# Fitting a minibinder to the hepatitis C protease groove

The surface covered by this binder was the shallow substrate groove of the NS3 protease, the peptidase S29 domain of the hepatitis C virus genotype 3a polyprotein. An exposed strand ran along one side, with a short helix and several loops nearby.

Target sequence: APITAYAQQTRGLLGTIVTSLTGRDKNVVTGEVQVLSTATQTFLGTTVGGVIWTVYHGAGSRTLAGAKHPALQMYTNVDQDLVGWPAPPGAKSLEPCACGSSDLYLVTRDADVIPARRRGDSTASLLSPRPLACLKGSSGGPVMCPSGHVAGIFRAAVCTRGVAKSLQFIPVETLSTQARSP

The starting minibinder, 63 residues long: MSESEAVSLLEELKEEFGNDYEKIMSFLKELKKENPEQSDDLNFLMKVVYKVFVSDEPYIMGL

A model of the two together, with the target as the first chain:
């Protein structure tokens, strides 16, 4: 079955807010971050460069439900845990980060902003460890730089005893590389 | 069953039974006996519960 996307509103640098769609007969994606649903789970999508990006482990090869027609994935990369669909008209794109900052911010499903420090190309340590429940449903969401641009797509947490201490994310450079090689 | 689903179910179990590993695990074992068709999903959930409550090994969760 196709994945259902709900429009989200974002508000400023640190203010990306997960909001539910109102109106069941309008599957209009108007925000930068989307709540994505399958029959069994919810997670997030992030719009960059006119593409809604998310994680393969959540979306698989599924199409994205549209107002009229399902959209096929234009990018599917199992090895990178990455998929992308064309964003419909009205969707807003976040800008890719160019600043090089290692100070990063995960925006969660519940609109929390969690500071992290980049430690590698695809890893960051949380400044303060968090219970796992704080991060549930957030894969596919944006990891942001201080300028409010996307440094990556949240993929997974590294945990011990139910506490997340670091993040794995798909760096935004991977999105650029994927878009050049459809 | 996804890891995110398992974490959500664990939060419901904590609400019902508290942070009580033994009660939660006993409930899941009984549920598995009563629902053999769901054994794979219940085994997966029980592994997540063990990781959260008992194991000291780091693990990766796709959330």

The binder's tail, from Tyr59 to Leu63, lay in the groove and paired its backbone with target Ala157 and Cys159. Its first helix reached target Thr40, Ala133 and Lys136, while its third met the loop carrying target Arg161 and Gly162.

All structures and binding effects here came from computation, not measurement. Each candidate was made by swapping residues in the parent, the best design up to that point.

## The third helix and the tail

V52H, in the third helix, gave a better predicted binder and became the parent. Valine had rested against target Gly162, and histidine did the same. A flat, polar ring may suit the exposed backbone around a glycine, though the contacts alone did not explain the gain.

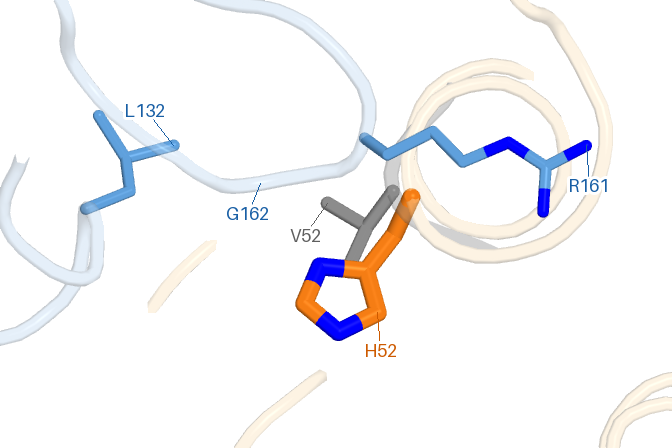
V52H near target Leu132, Arg161 and Gly162, with the old side chain gray, the new one orange and target residues blue. Throughout, dashed lines are the polar contacts of just the one model drawn; the text follows the consensus of the predictions, so the two can differ.

E5Q/S8D/G62E left predicted binding about the same and was set aside. In the first helix, Gln5 added a hydrogen bond to the backbone of target Thr40, and Asp8 replaced serine's hydrogen bond to target Lys136 with a salt bridge. In the tail, where glycine had made little contact, Glu62 lay against target His57 and paired with Arg155. It also approached the target's negative Asp81, which may have offset the attractions.

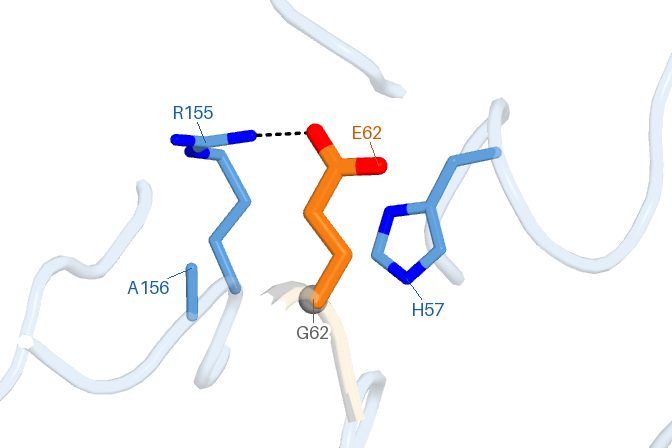
G62E beside target His57, Arg155 and Ala156.

The predicted effect of L63M, at the tail's tip, was negative, so leucine stayed. Leu63 had nestled against target Leu132 and Leu135. Methionine kept both and also reached target Lys136 and Phe154, while binder Glu5 lost its packing against target Thr40. Touching more residues did not help, perhaps because a compact, branched side chain fitted this pocket better than a flexible one.

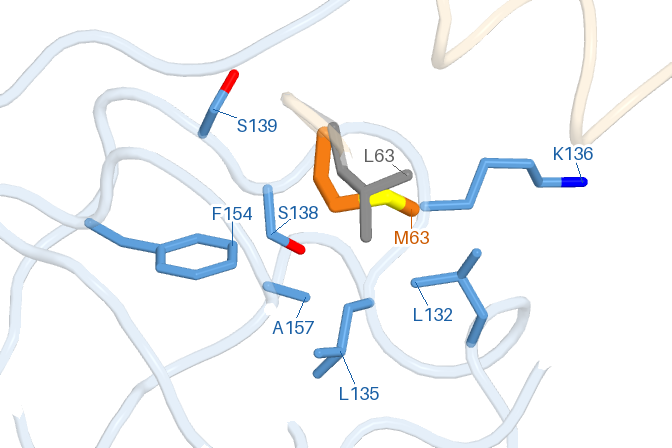
L63M among target Leu132, Leu135, Lys136 and Phe154.

I60V, in the tail's strand, made no appreciable difference to the prediction and was not kept. Both side chains leaned on target Gln168, suggesting that isoleucine's extra carbon contributed little.

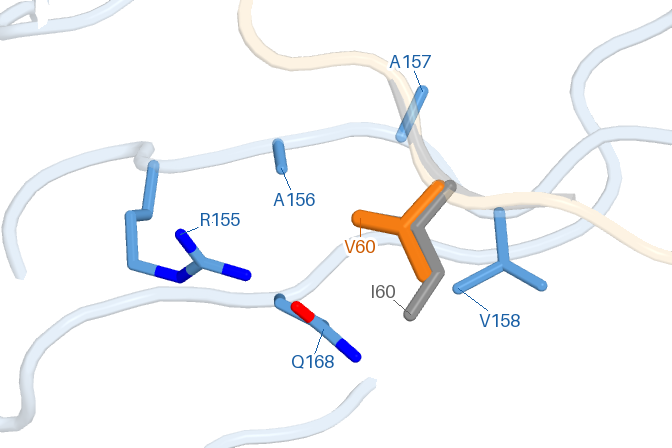
I60V near target Arg155, Val158 and Gln168.

## The first helix and the length of the groove

With S8Q, predicted binding held level and the parent stood. Like serine, glutamine hydrogen-bonded to target Lys136. Its longer side chain also lay against the lysine, to no evident benefit.

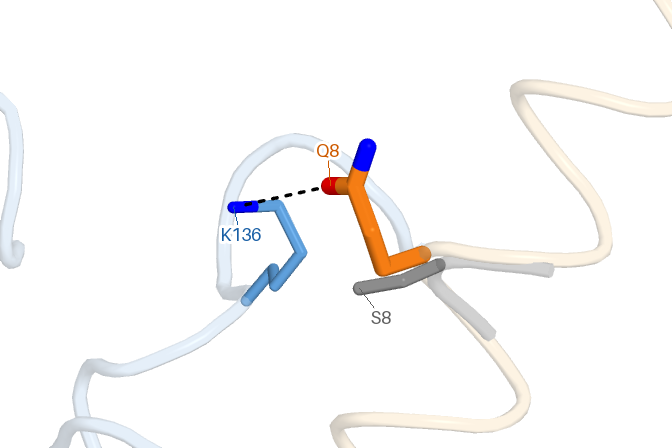
S8Q next to target Lys136.

V7W/D56E/L63E was expected to be a far weaker binder and was dropped. In the parent, Val7 and Leu63 had both touched target Leu132, and Asp56, in the loop before the strand, had formed a salt bridge with target Arg161. The candidate could not be placed reliably, so its contacts were unknown. A charge in the greasy pocket or a bulky tryptophan could have been responsible, but no swap was tested separately.

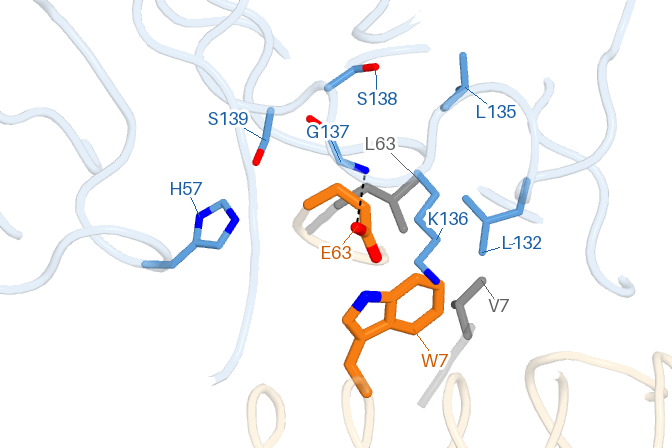
L63E and V7W with target His57, Leu132, Leu135 and Lys136.

D56L/Y59I/G62L was a much poorer predicted binder, with no trustworthy position on the target, and was discarded. Leucine could not reproduce Asp56's charge pairing with target Arg161. Isoleucine lacked the ring and hydroxyl of Tyr59, which had covered target Cys159 and Thr160 and hydrogen-bonded to Gly162's backbone. Binder Leu62 added bulk where glycine had grazed target His57. Any of these might have mattered.

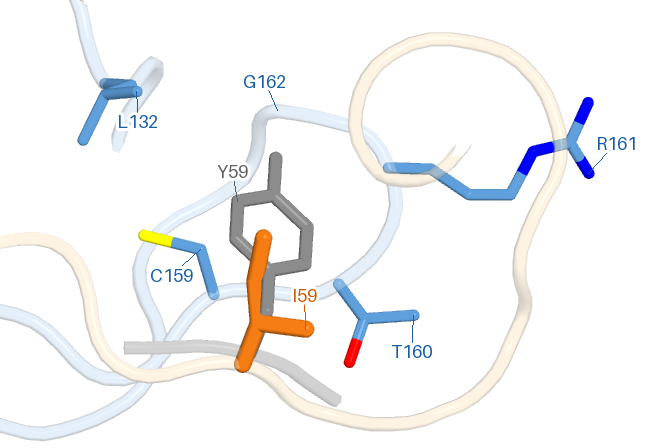
Y59I alongside target Cys159, Thr160, Arg161 and Gly162.

For H52Y/G62E/L63F, the predicted effect was strongly negative, and the parent remained. No dependable bound arrangement emerged. The swaps enlarged the ring that had met target Gly162 and the side chain that had sat against target Leu132 and Leu135. Since G62E had been tolerated earlier, the aromatic swaps were likelier causes, possibly through crowding.

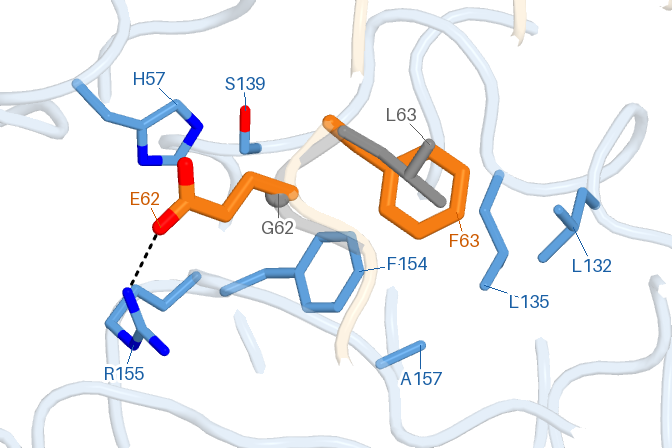
L63F and G62E amid target His57, Leu132, Leu135, Phe154 and Arg155.

V7L/F53Y/P58V produced a far poorer predicted binder and went no further. Val7 had touched target Leu132, Phe53 had made a backbone hydrogen bond to target Arg161, and Pro58 had skimmed the target strand around Cys159. Losing proline may have loosened the approach to the binder's strand, but the modelled placement was too uncertain to tell.

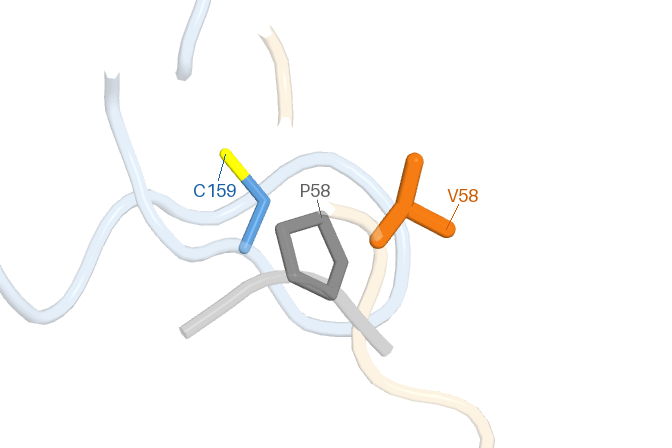
P58V near target Cys159, with the old binder laid onto the new pose.

## Around the catalytic site

L9E/K51N/G62E was expected to be a stronger binder, and all three swaps passed into the new parent. Binder position 9 had no lasting target contact before or after, and position 51 only brushed target Arg161 and Gly162. Glu62 again reached the target's catalytic His57 and formed a salt bridge with Arg155, close to Asp81. Elsewhere, binder Val7 gained contact with target Ala133, and Ile60 eased away from target Gln168.

The salt bridge was a tempting explanation. However, it had also appeared in a neutral candidate, so the credit belonged to the combination.

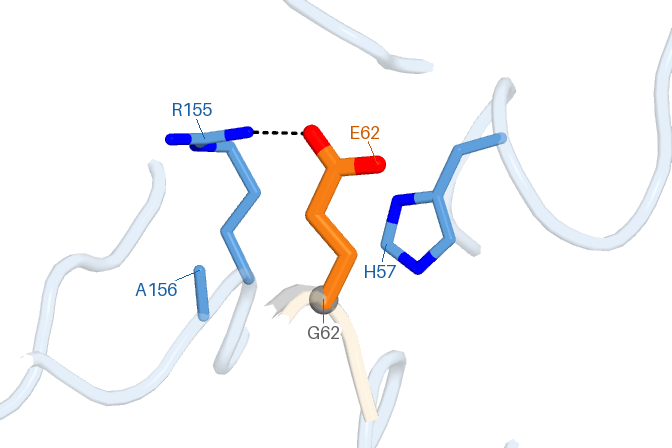
G62E with target His57, Arg155 and Ala156.

The predicted effect of E5Q/S8D/S26E was neutral, leaving the parent in place. Gln5 turned a glancing contact with target Thr40 into packing and a hydrogen bond, and Asp8 paired with target Lys136. Position 26, in the second helix, stayed off the interface. Binder Val7 lost its packing against target Leu132 and Ala133, possibly cancelling the polar gains.

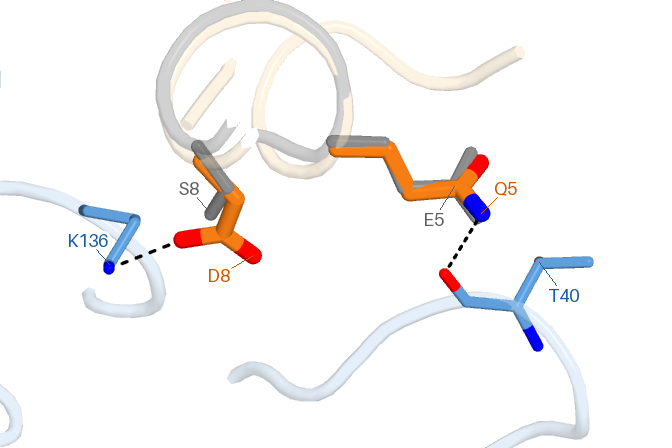
S8D and E5Q beside target Thr40 and Lys136.

## The paired strands

M61L had a large negative predicted effect, and methionine was retained. Met61 had spanned target Leu132 and Cys159. Leucine preserved the Leu132 contact and the backbone pairing with target Ala157, but lost Cys159. Hydrogen bonds from binder Ser8 and Phe53 also disappeared, although Ser4 and His52 made new ones. Methionine's longer, unbranched chain probably bridged this patch in a way that leucine could not.

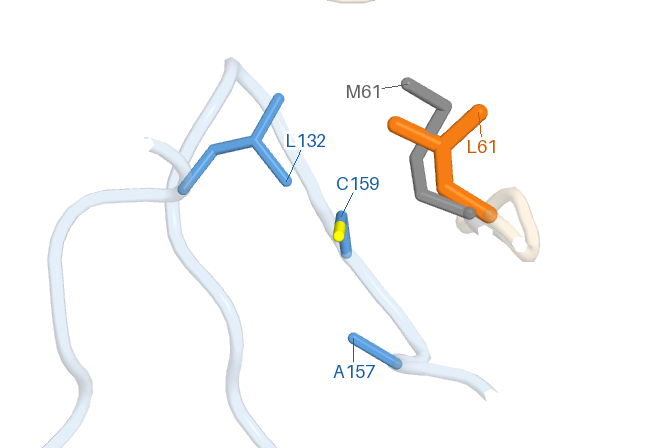
M61L among target Leu132, Ala157 and Cys159.

N19D/K23A/I60V came out roughly even with the parent and was not adopted. Binder positions 19 and 23, in a loop and the second helix, made no stable target contact. Valine, like isoleucine, only grazed the target strand and Gln168. Binder Glu11 gained a salt bridge to target Lys136 and Leu63 gained hydrogen bonds to target Ser139, while His52 lost its packing against target Gly162.

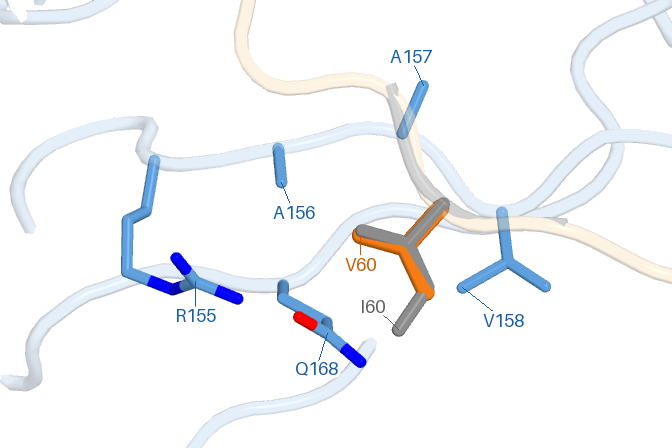
I60V along target Arg155 to Val158, with Gln168 nearby.

## The helices and the rim of the groove

S8D/M25I/K29R changed neither the predicted binding appreciably nor the parent. Asp8 once more exchanged a hydrogen bond for a salt bridge with target Lys136. The two conservative swaps in the second helix involved no persistent target contact.

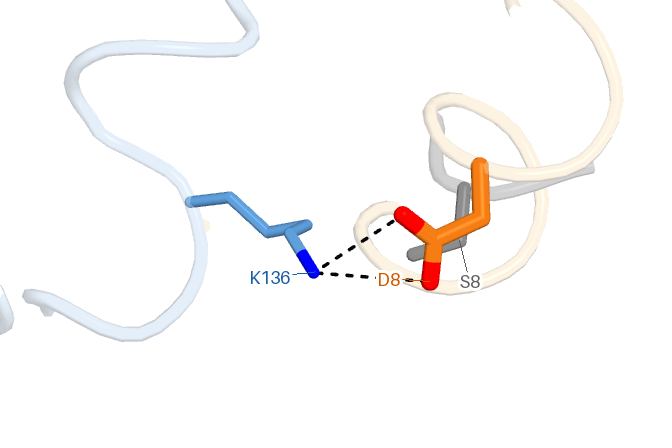
S8D beside target Lys136.

S8D/S26E/V48I was likewise neutral in the prediction and was left behind. Asp8 paired with target Lys136, and the backbone of Leu63 picked up hydrogen bonds to target Ser139. Binder positions 26 and 48 did not engage the target in either form.

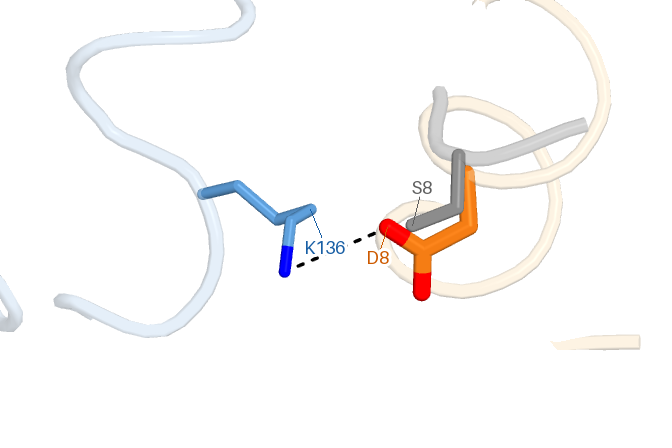
S8D and target Lys136.

S8D alone also left predicted binding essentially unchanged and was not carried forward. The salt bridge to target Lys136 formed, but binder Val7 lost its packing against target Leu132 and Ala133. Serine, glutamine and aspartate had now fared alike here, perhaps because water competes for an exposed lysine and makes a charge pair worth little.

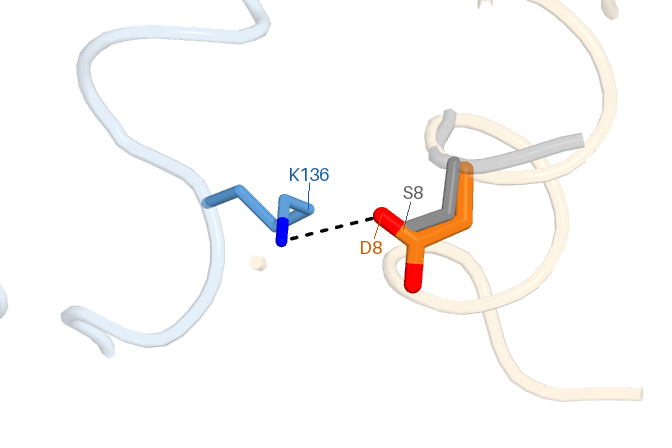
S8D shown with target Lys136.

E5Q/E16R/I60V was a slightly better predicted binder and became the parent. Where Glu5 had hardly met target Thr40, Gln5 rested against it and hydrogen-bonded to its backbone. Binder position 16 remained without a steady contact, and position 60 remained peripheral. E5Q and I60V had both appeared in neutral candidates and E16R was never tried alone, so this small gain could not be assigned to one swap.

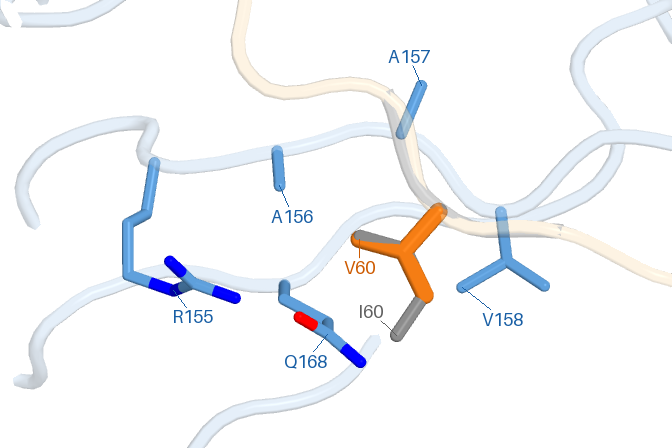
I60V beside target Arg155, Ala156, Val158 and Gln168.

## The whole interface

That candidate was the best overall, carrying E5Q/L9E/E16R/K51N/V52H/I60V/G62E. It was expected to be a far stronger binder than the starting design, with moderate confidence in its modelled interface.

Final sequence: MSESQAVSELEELKERFGNDYEKIMSFLKELKKENPEQSDDLNFLMKVVYNHFVSDEPYVMEL

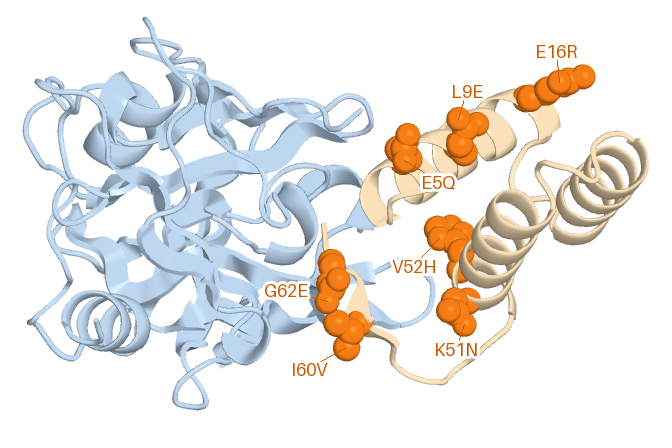
The final complex, with the target pale blue, the binder pale orange and side chains that differ from the start as orange spheres.

The predictions favored a tail whose backbone paired with target Ala157 and Cys159 and ended against Gly137 and Ser138. Along that tail, they preferred long, flexible Met61 and compact, branched Leu63. The two were not interchangeable, as swapping either for the other weakened predicted binding.

At the target's Arg161 and Gly162 loop, binder His52 was the only swap to improve the prediction on its own. Aromatic Tyr59, acidic Asp56 and small, hydrophobic Val7 looked worth preserving, and Glu62 and Gln5 offered plausible partners for target Arg155 and Thr40, though all five were judged only in combinations. Binder position 8 accepted several polar side chains, and position 60 took isoleucine or valine.

The predictions argued against shortening Met61 and, less directly, against putting charge or an aromatic ring at binder position 63 or stripping the polar groups from Asp56 and Tyr59. Overall, they favored side chains shaped to the groove's hydrophobic patches over extra salt bridges on its rim.